How does a binder grip a mostly helical surface where greasy side chains lie among polar and charged ones? It has to cover the first kind without leaving the second stranded. Our target is a plasmid stabilization system protein from Pseudomonadota, and our binder is a nanobody. Every structure and outcome here is predicted by a model, not measured in an experiment.

Here is the target: MRQIVWSQDALSEFNDIVAYIARDKLTAALKVADRIEEAISSLAAMPTGRRGRVAGTYEKVVSGLPYIIAYTLEPTPAGEEILAVLRIIHGARDWKEG

And the starting nanobody: QVQLVESGGGLVQAGGSLRLSCAASRYPGSLFMIAWFRRAPGKEREFVAAIRMGDDNTYYADSVKGRFTISRDHAKNTVSLQMNSLRPEDTAVYYCAIALQTDVETGSFEVLYWGQGTRVTVSA

Co-folded model of the target and the binder:
């Protein structure tokens, strides 16, 4: 499993999402946080995202939620890869199903 | 419904020790903190100590460094505050809280949820 490294932007965005939801319902905020972390862990094991809008980046939608993980895969000197989480983005202004 | 329940408060003589525990119906994920705050009679809540769930990194107020230890029991999934060398000025209601660290450089925290509190009284 790849090492996960968070950018400051991604951490700030994660915190903002979680704190915003927690103002209404803490249980929901904790669940959303778990889903984002699980999605990132899955990407670290098997990076299944699509090519992102920025060259050299990838994007993965968190299933069932309006959040997109933007990330890169960075090689280390030892030949291993790091998953660098760049952004946690709200996917659409008007989040709808279908 | 998430609830934080503090326990272990009580009356102790100066120089003594107490161990507070924080039980949660659901503990938060790795990027969250569990923190202790206290409120002395007639004063505002003040930060005491915090531990990050993902890496067990700890943070302490200057007033308690060297005397208090925050720790996590991973087997029981509890967070505890060991309070040694207690002084009368440590008398307060102690609150467990779920928080996020908002600025690593300044050590700022945003508290998302407060526990009920447990009373600690330190007599001369």
């Amino acid at each position: 499993m790849r090492q996960i490294v968070w950018s400051q932007d991604a951490l700030s965005e994660f915190n903002d999402i979680v704190a915003y939801i927690a103002r209404d319902k803490l249980t929901a905020a904790l669940k959303v946080a778990d889903r984002i972390e699980e999605a990132i862990s899955s990407l670290a094991a098997m990076p299944t995202g699509r090519r992102g809008r920025v060259a050299g980046t990838y994007e993965k939608v968190v299933s069932g939620l309006p959040y997109i993980i933007a990330y890169t895969l960075e090689p280390t000197p030892a030949g291993e890869e790091i998953l660098a989480v760049l952004r946690i983005i709200h996917g659409a202004r008007d989040w709808k199903e279908g | 419904q998430v609830q934080l329940v503090e326990s272990g408060g009580g009356l102790v003589q100066a120089g003594g020790s107490l161990r507070l525990s924080c039980a949660a119906s659901r503990y938060p994920g790795s990027l969250f903190m569990i923190a202790w705050f206290r409120r002395a009679p007639g004063k505002e809540r003040e930060f005491v100590a915090a531990i990050r769930m993902g890496d067990d990194n700890t943070y302490y107020a200057d007033s308690v460094k060297g005397r208090f230890t925050i720790s996590r029991d991973h087997a029981k999934n509890t967070v505890s505050l060991q309070m040694n060398s207690l002084r009368p000025e440590d008398t307060a209601v102690y609150y467990c809280a779920i928080a996020l660290q908002t600025d690593v450089e300044t050590g700022s925290f945003e508290v998302l949820y407060w526990g009920q509190g447990t009373r600690v009284t330190v007599s001369a």

Numbering runs sequentially along each chain, without an antibody scheme. In the nanobody's CDR1 loop, Leu31 lies against target Trp6, Leu11 and Phe14, Phe32 covers target Val18, Leu30 and Ala33, and Ser30 hydrogen-bonds to target Glu37. CDR3 settles around target Asn15 to Leu26. Each step mutates the best nanobody so far, which we call the reference.

We begin with Pro28 to Lys in CDR1, and predicted affinity decreases. The proline only grazes target Leu30, and with lysine the complex cannot be placed reliably. Proline's rigidity may help shape the loop, so it stays.

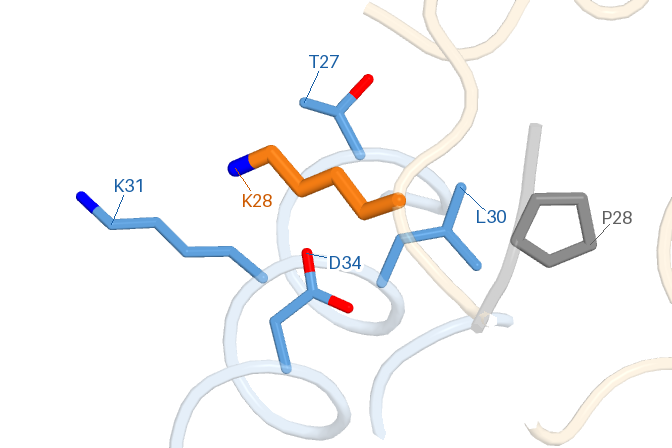
Pro28 to Lys, overlaid on the earlier pose, with the old side chain gray, the new one orange, and target Thr27, Leu30, Lys31 and Asp34 blue. Throughout, dashed lines are the polar contacts of just the one model drawn; some don't hold up in repeat predictions, and the text doesn't count them.

Next come Met53 to Gly in CDR2 and Glu110 to Arg in CDR3, which together leave predicted binding about the same. Position 53 has no lasting target contact either way. Arg110 gains a salt bridge to target Asp16 and a hydrogen bond to the backbone of Asn15. Elsewhere, contacts form with target Gln8 and Lys31, while nanobody Leu112 loses target Ala22. Neither mutation is kept.

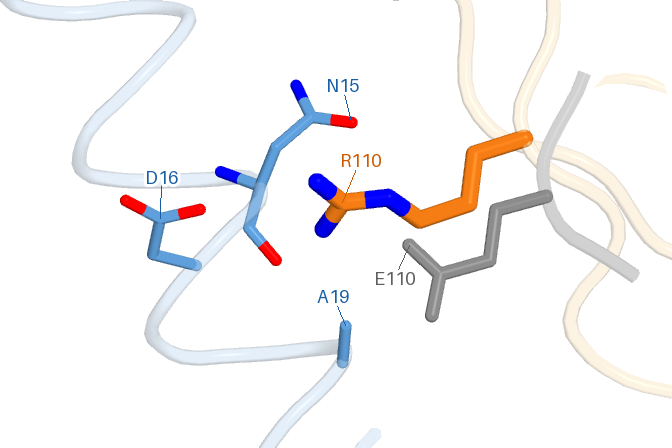
Glu110 to Arg beside target Asn15, Asp16 and Ala19.

With Tyr113 to Phe in CDR3, the modelled interaction is essentially unchanged. Both rings rest on target Leu26, suggesting that the hydroxyl adds little. The reference retains tyrosine.

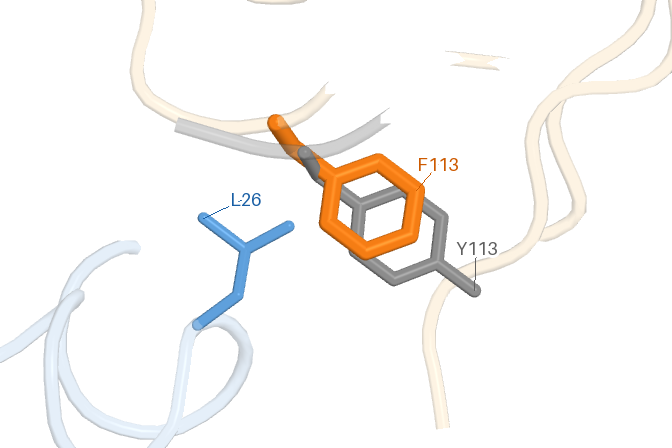
Tyr113 to Phe beside target Leu26.

Glu110 to Arg, on its own, is predicted to strengthen binding. Glutamate merely brushes target Ala19, whereas arginine lies against it and pairs with target Asp16, plausibly turning charge repulsion into attraction. Nanobody Thr102 also gains a backbone hydrogen bond to target Gln8. This becomes the reference, and suggests that Gly53 offset the benefit earlier.

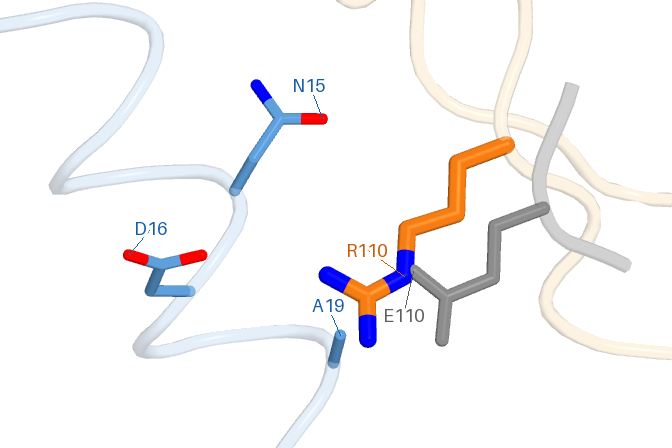
Glu110 to Arg with target Asn15, Asp16 and Ala19.

Now we combine Asp103 to Arg with Val104 to Ile in CDR3, and predicted affinity increases. Position 103 only skims target Gln8 and Leu11, before and after. Position 104 trades contact with Leu11 and a backbone hydrogen bond to Gln8 for packing against target Ser7 and Gln8. This step cannot divide the credit, and both mutations go forward.

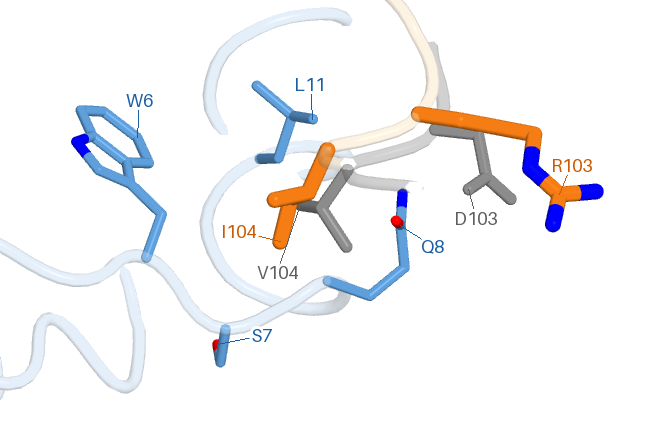
Val104 to Ile and Asp103 to Arg near target Trp6, Ser7, Gln8 and Leu11.

Arg110 to His is predicted to diminish binding sharply. No dependable pose emerges, so the new contacts are unknown. Histidine is shorter and usually neutral, probably a poor substitute in the salt bridge to target Asp16. We keep arginine.

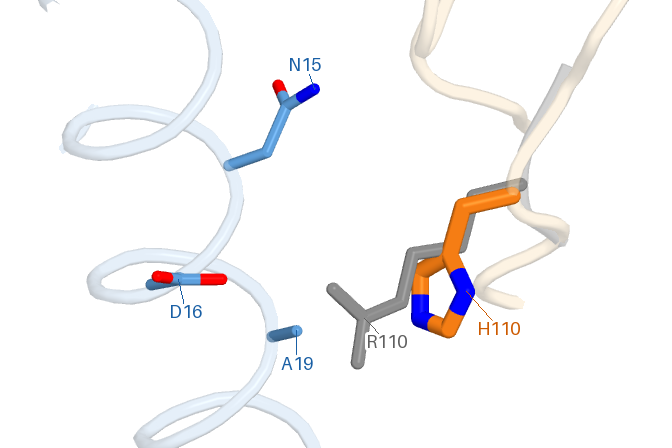
Arg110 to His near target Asn15, Asp16 and Ala19.

In CDR2 we change Gly54 to Leu, and the modelled interaction gets weaker. Neither residue holds a target contact, so the interface offers no explanation. Perhaps the loop needs glycine's backbone freedom. The reference stands.

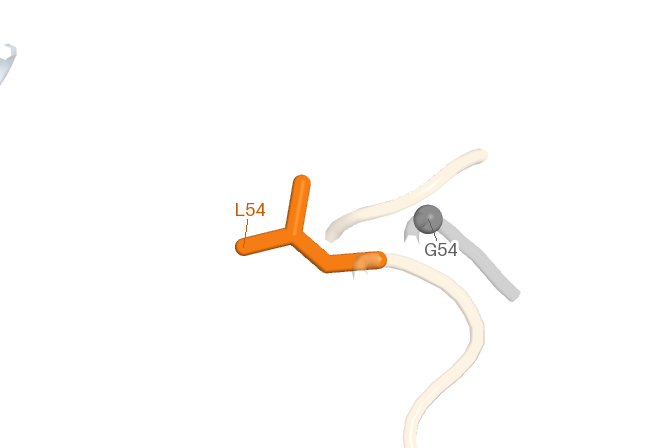
Gly54 to Leu, with no target residue close enough to draw.

Pairing Arg26 to Lys in CDR1 with Ile104 to Phe is predicted to weaken binding. Lysine preserves the charge but loses arginine's salt bridge to target Asp34. At 104, packing shifts from target Ser7 and Gln8 to Trp6 and Leu11. Either mutation could be responsible, and both are dropped.

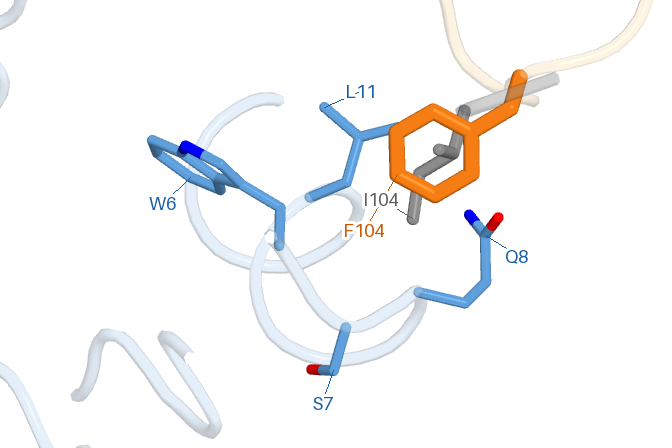
Ile104 to Phe among target Trp6, Ser7, Gln8 and Leu11.

With Ile104 to Met and Arg110 to Gln, predicted affinity decreases steeply. Methionine still meets target Ser7 and Gln8, adding Leu11 and a backbone hydrogen bond to Gln8. Neutral glutamine loses the bridge to target Asp16 and scarcely reaches Ala19. That loss is the likelier cause, given the histidine result, though this step does not isolate it. Neither goes forward.

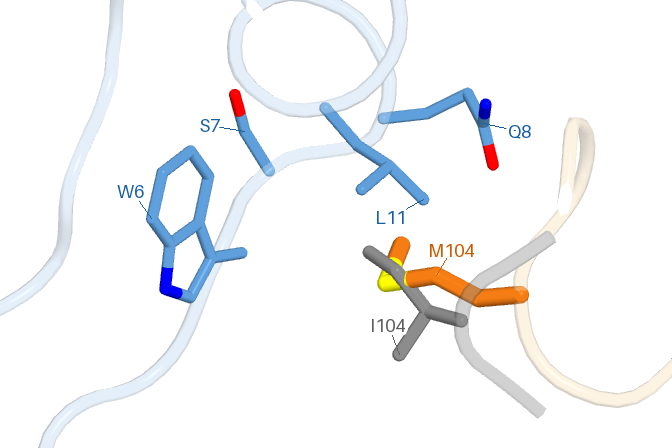
Ile104 to Met among target Trp6, Ser7, Gln8 and Leu11.

Take Arg110 to Met: the modelled interaction gets much weaker. The pose is too uncertain to read, but a long, uncharged side chain apparently cannot replace arginine's pairing with target Asp16. Arginine remains.

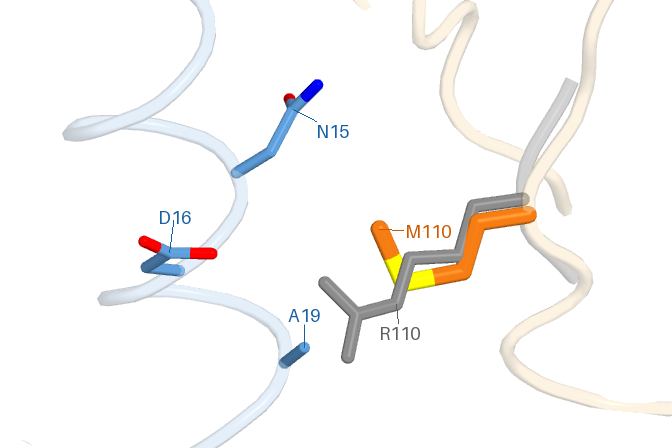
Arg110 to Met near target Asn15, Asp16 and Ala19.

Arg26 to Tyr is predicted to diminish binding. Tyrosine leans on target Leu30 and hydrogen-bonds to Asp34, where arginine makes a salt bridge. As with lysine, losing that bridge may be the cost, and the reference is unchanged.

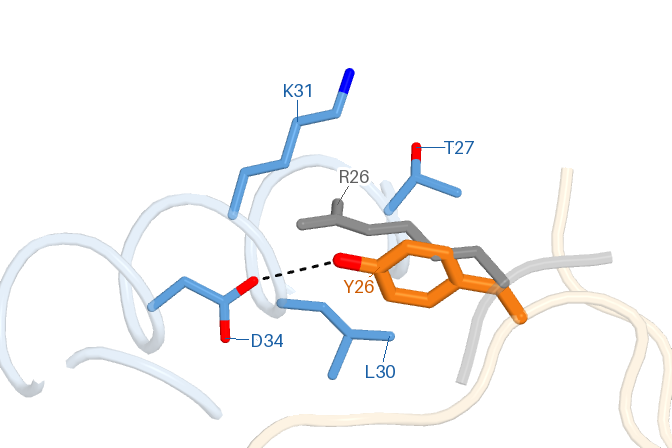
Arg26 to Tyr beside target Thr27, Leu30, Lys31 and Asp34.

For Met33 to Phe in CDR1, the modelled interaction gets stronger. Neither side chain touches the target consistently, so contacts do not account for this. The ring might brace the loop carrying nanobody Leu31 and Phe32. Phe33 joins the reference.

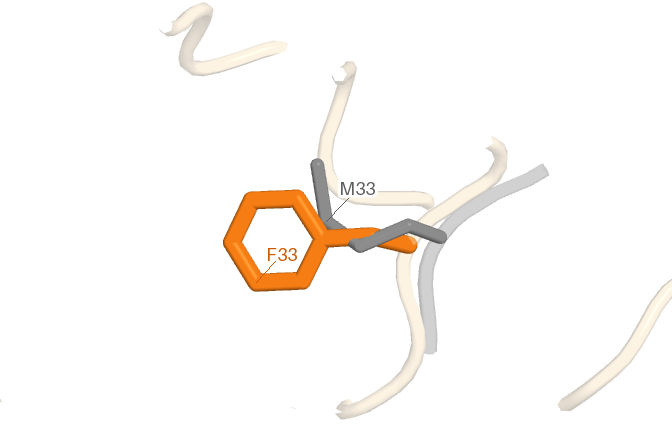
Met33 to Phe, with no target residue near enough to show.

The next step joins Pro28 to Leu with Met53 to Trp, and predicted affinity decreases. Proline now sits against target Leu30, which leucine hardly reaches, while position 53 still makes no stable contact. This fits a preference for proline, but tryptophan may contribute. Both mutations are set aside.

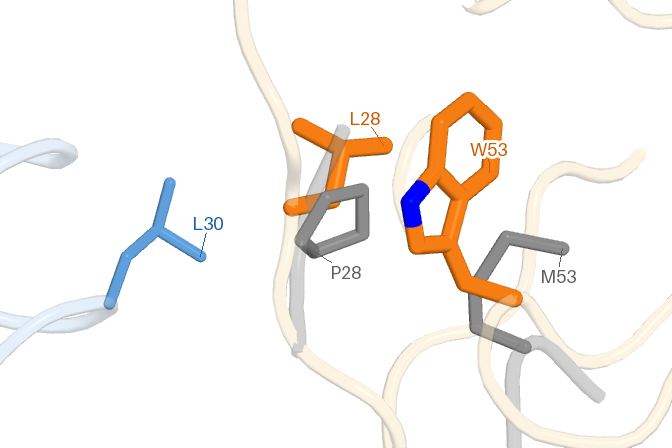
Pro28 to Leu and Met53 to Trp, shown with target Leu30.

Leu100 to Ile, in CDR3, is predicted to weaken binding greatly. Leucine nestles against target Phe14, Asn15 and Val18, while isoleucine misses Phe14. The two are the same size, so moving the branch toward the backbone seems to spoil a close fit. Leucine stays.

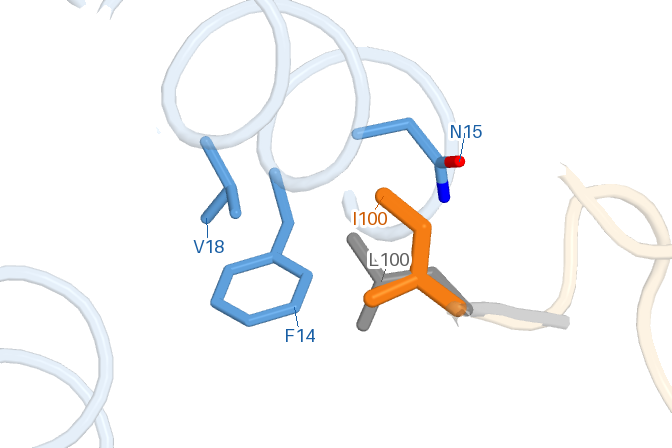
Leu100 to Ile against target Phe14, Asn15 and Val18.

When we change Gly29 to Phe in CDR1, the modelled interaction gets far weaker. Glycine just brushes target Asp34, and phenylalanine presses against it. A greasy ring may shield that carboxylate from water, or the loop may need glycine's flexibility. We retain glycine.

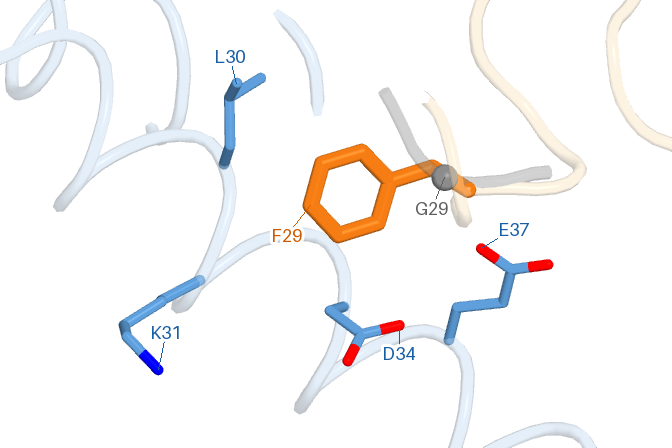
Gly29 to Phe near target Leu30, Lys31, Asp34 and Glu37.

Ile104 to Val leaves predicted affinity about level. Both residues make a backbone hydrogen bond to target Gln8 here, and valine rests on target Leu11 instead of Ser7 and Gln8. This reversal suggests that Arg103 supplied the earlier paired gain, although its slight contacts do not show how. Isoleucine remains.

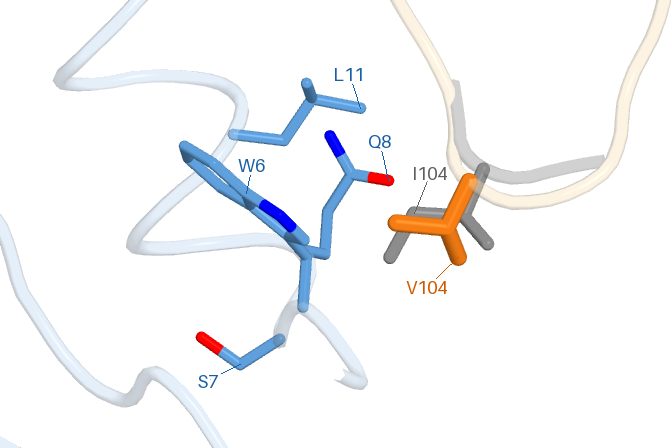
Ile104 to Val among target Trp6, Ser7, Gln8 and Leu11.

The best design overall carries Met33 to Phe, Asp103 to Arg, Val104 to Ile and Glu110 to Arg. It is predicted to bind much more strongly than the start, with a confidently modelled interface.

Here is its sequence: QVQLVESGGGLVQAGGSLRLSCAASRYPGSLFFIAWFRRAPGKEREFVAAIRMGDDNTYYADSVKGRFTISRDHAKNTVSLQMNSLRPEDTAVYYCAIALQTRIETGSFRVLYWGQGTRVTVSA

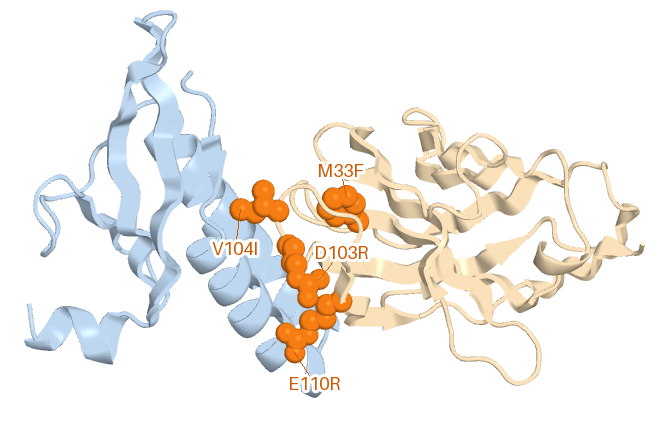
The whole final complex, with the target pale blue, the nanobody pale orange, and side chains that differ from the start as orange spheres.

So what does this target want? The predictions favor a hydrophobic center, with nanobody Leu31, Phe32 and Leu100 covering target Trp6, Phe14, Val18 and Leu30, and with leucine's particular shape at 100. Either tyrosine or phenylalanine at 113 serves against target Leu26. Around that center, they favor arginines at 110 and 26, facing target Asp16 and Asp34. The modelled interface also holds hydrogen bonds from nanobody Ser30 to target Glu37, and from the CDR3 backbone to target Gln8 and Asn15.

Where direct contact is slight or absent, the predictions favor Phe33 and probably Arg103 in the nanobody. Its position 104 accepts valine or isoleucine. They argue against giving up either salt bridge, replacing Pro28, or putting bulky side chains in place of Gly29 and Gly54.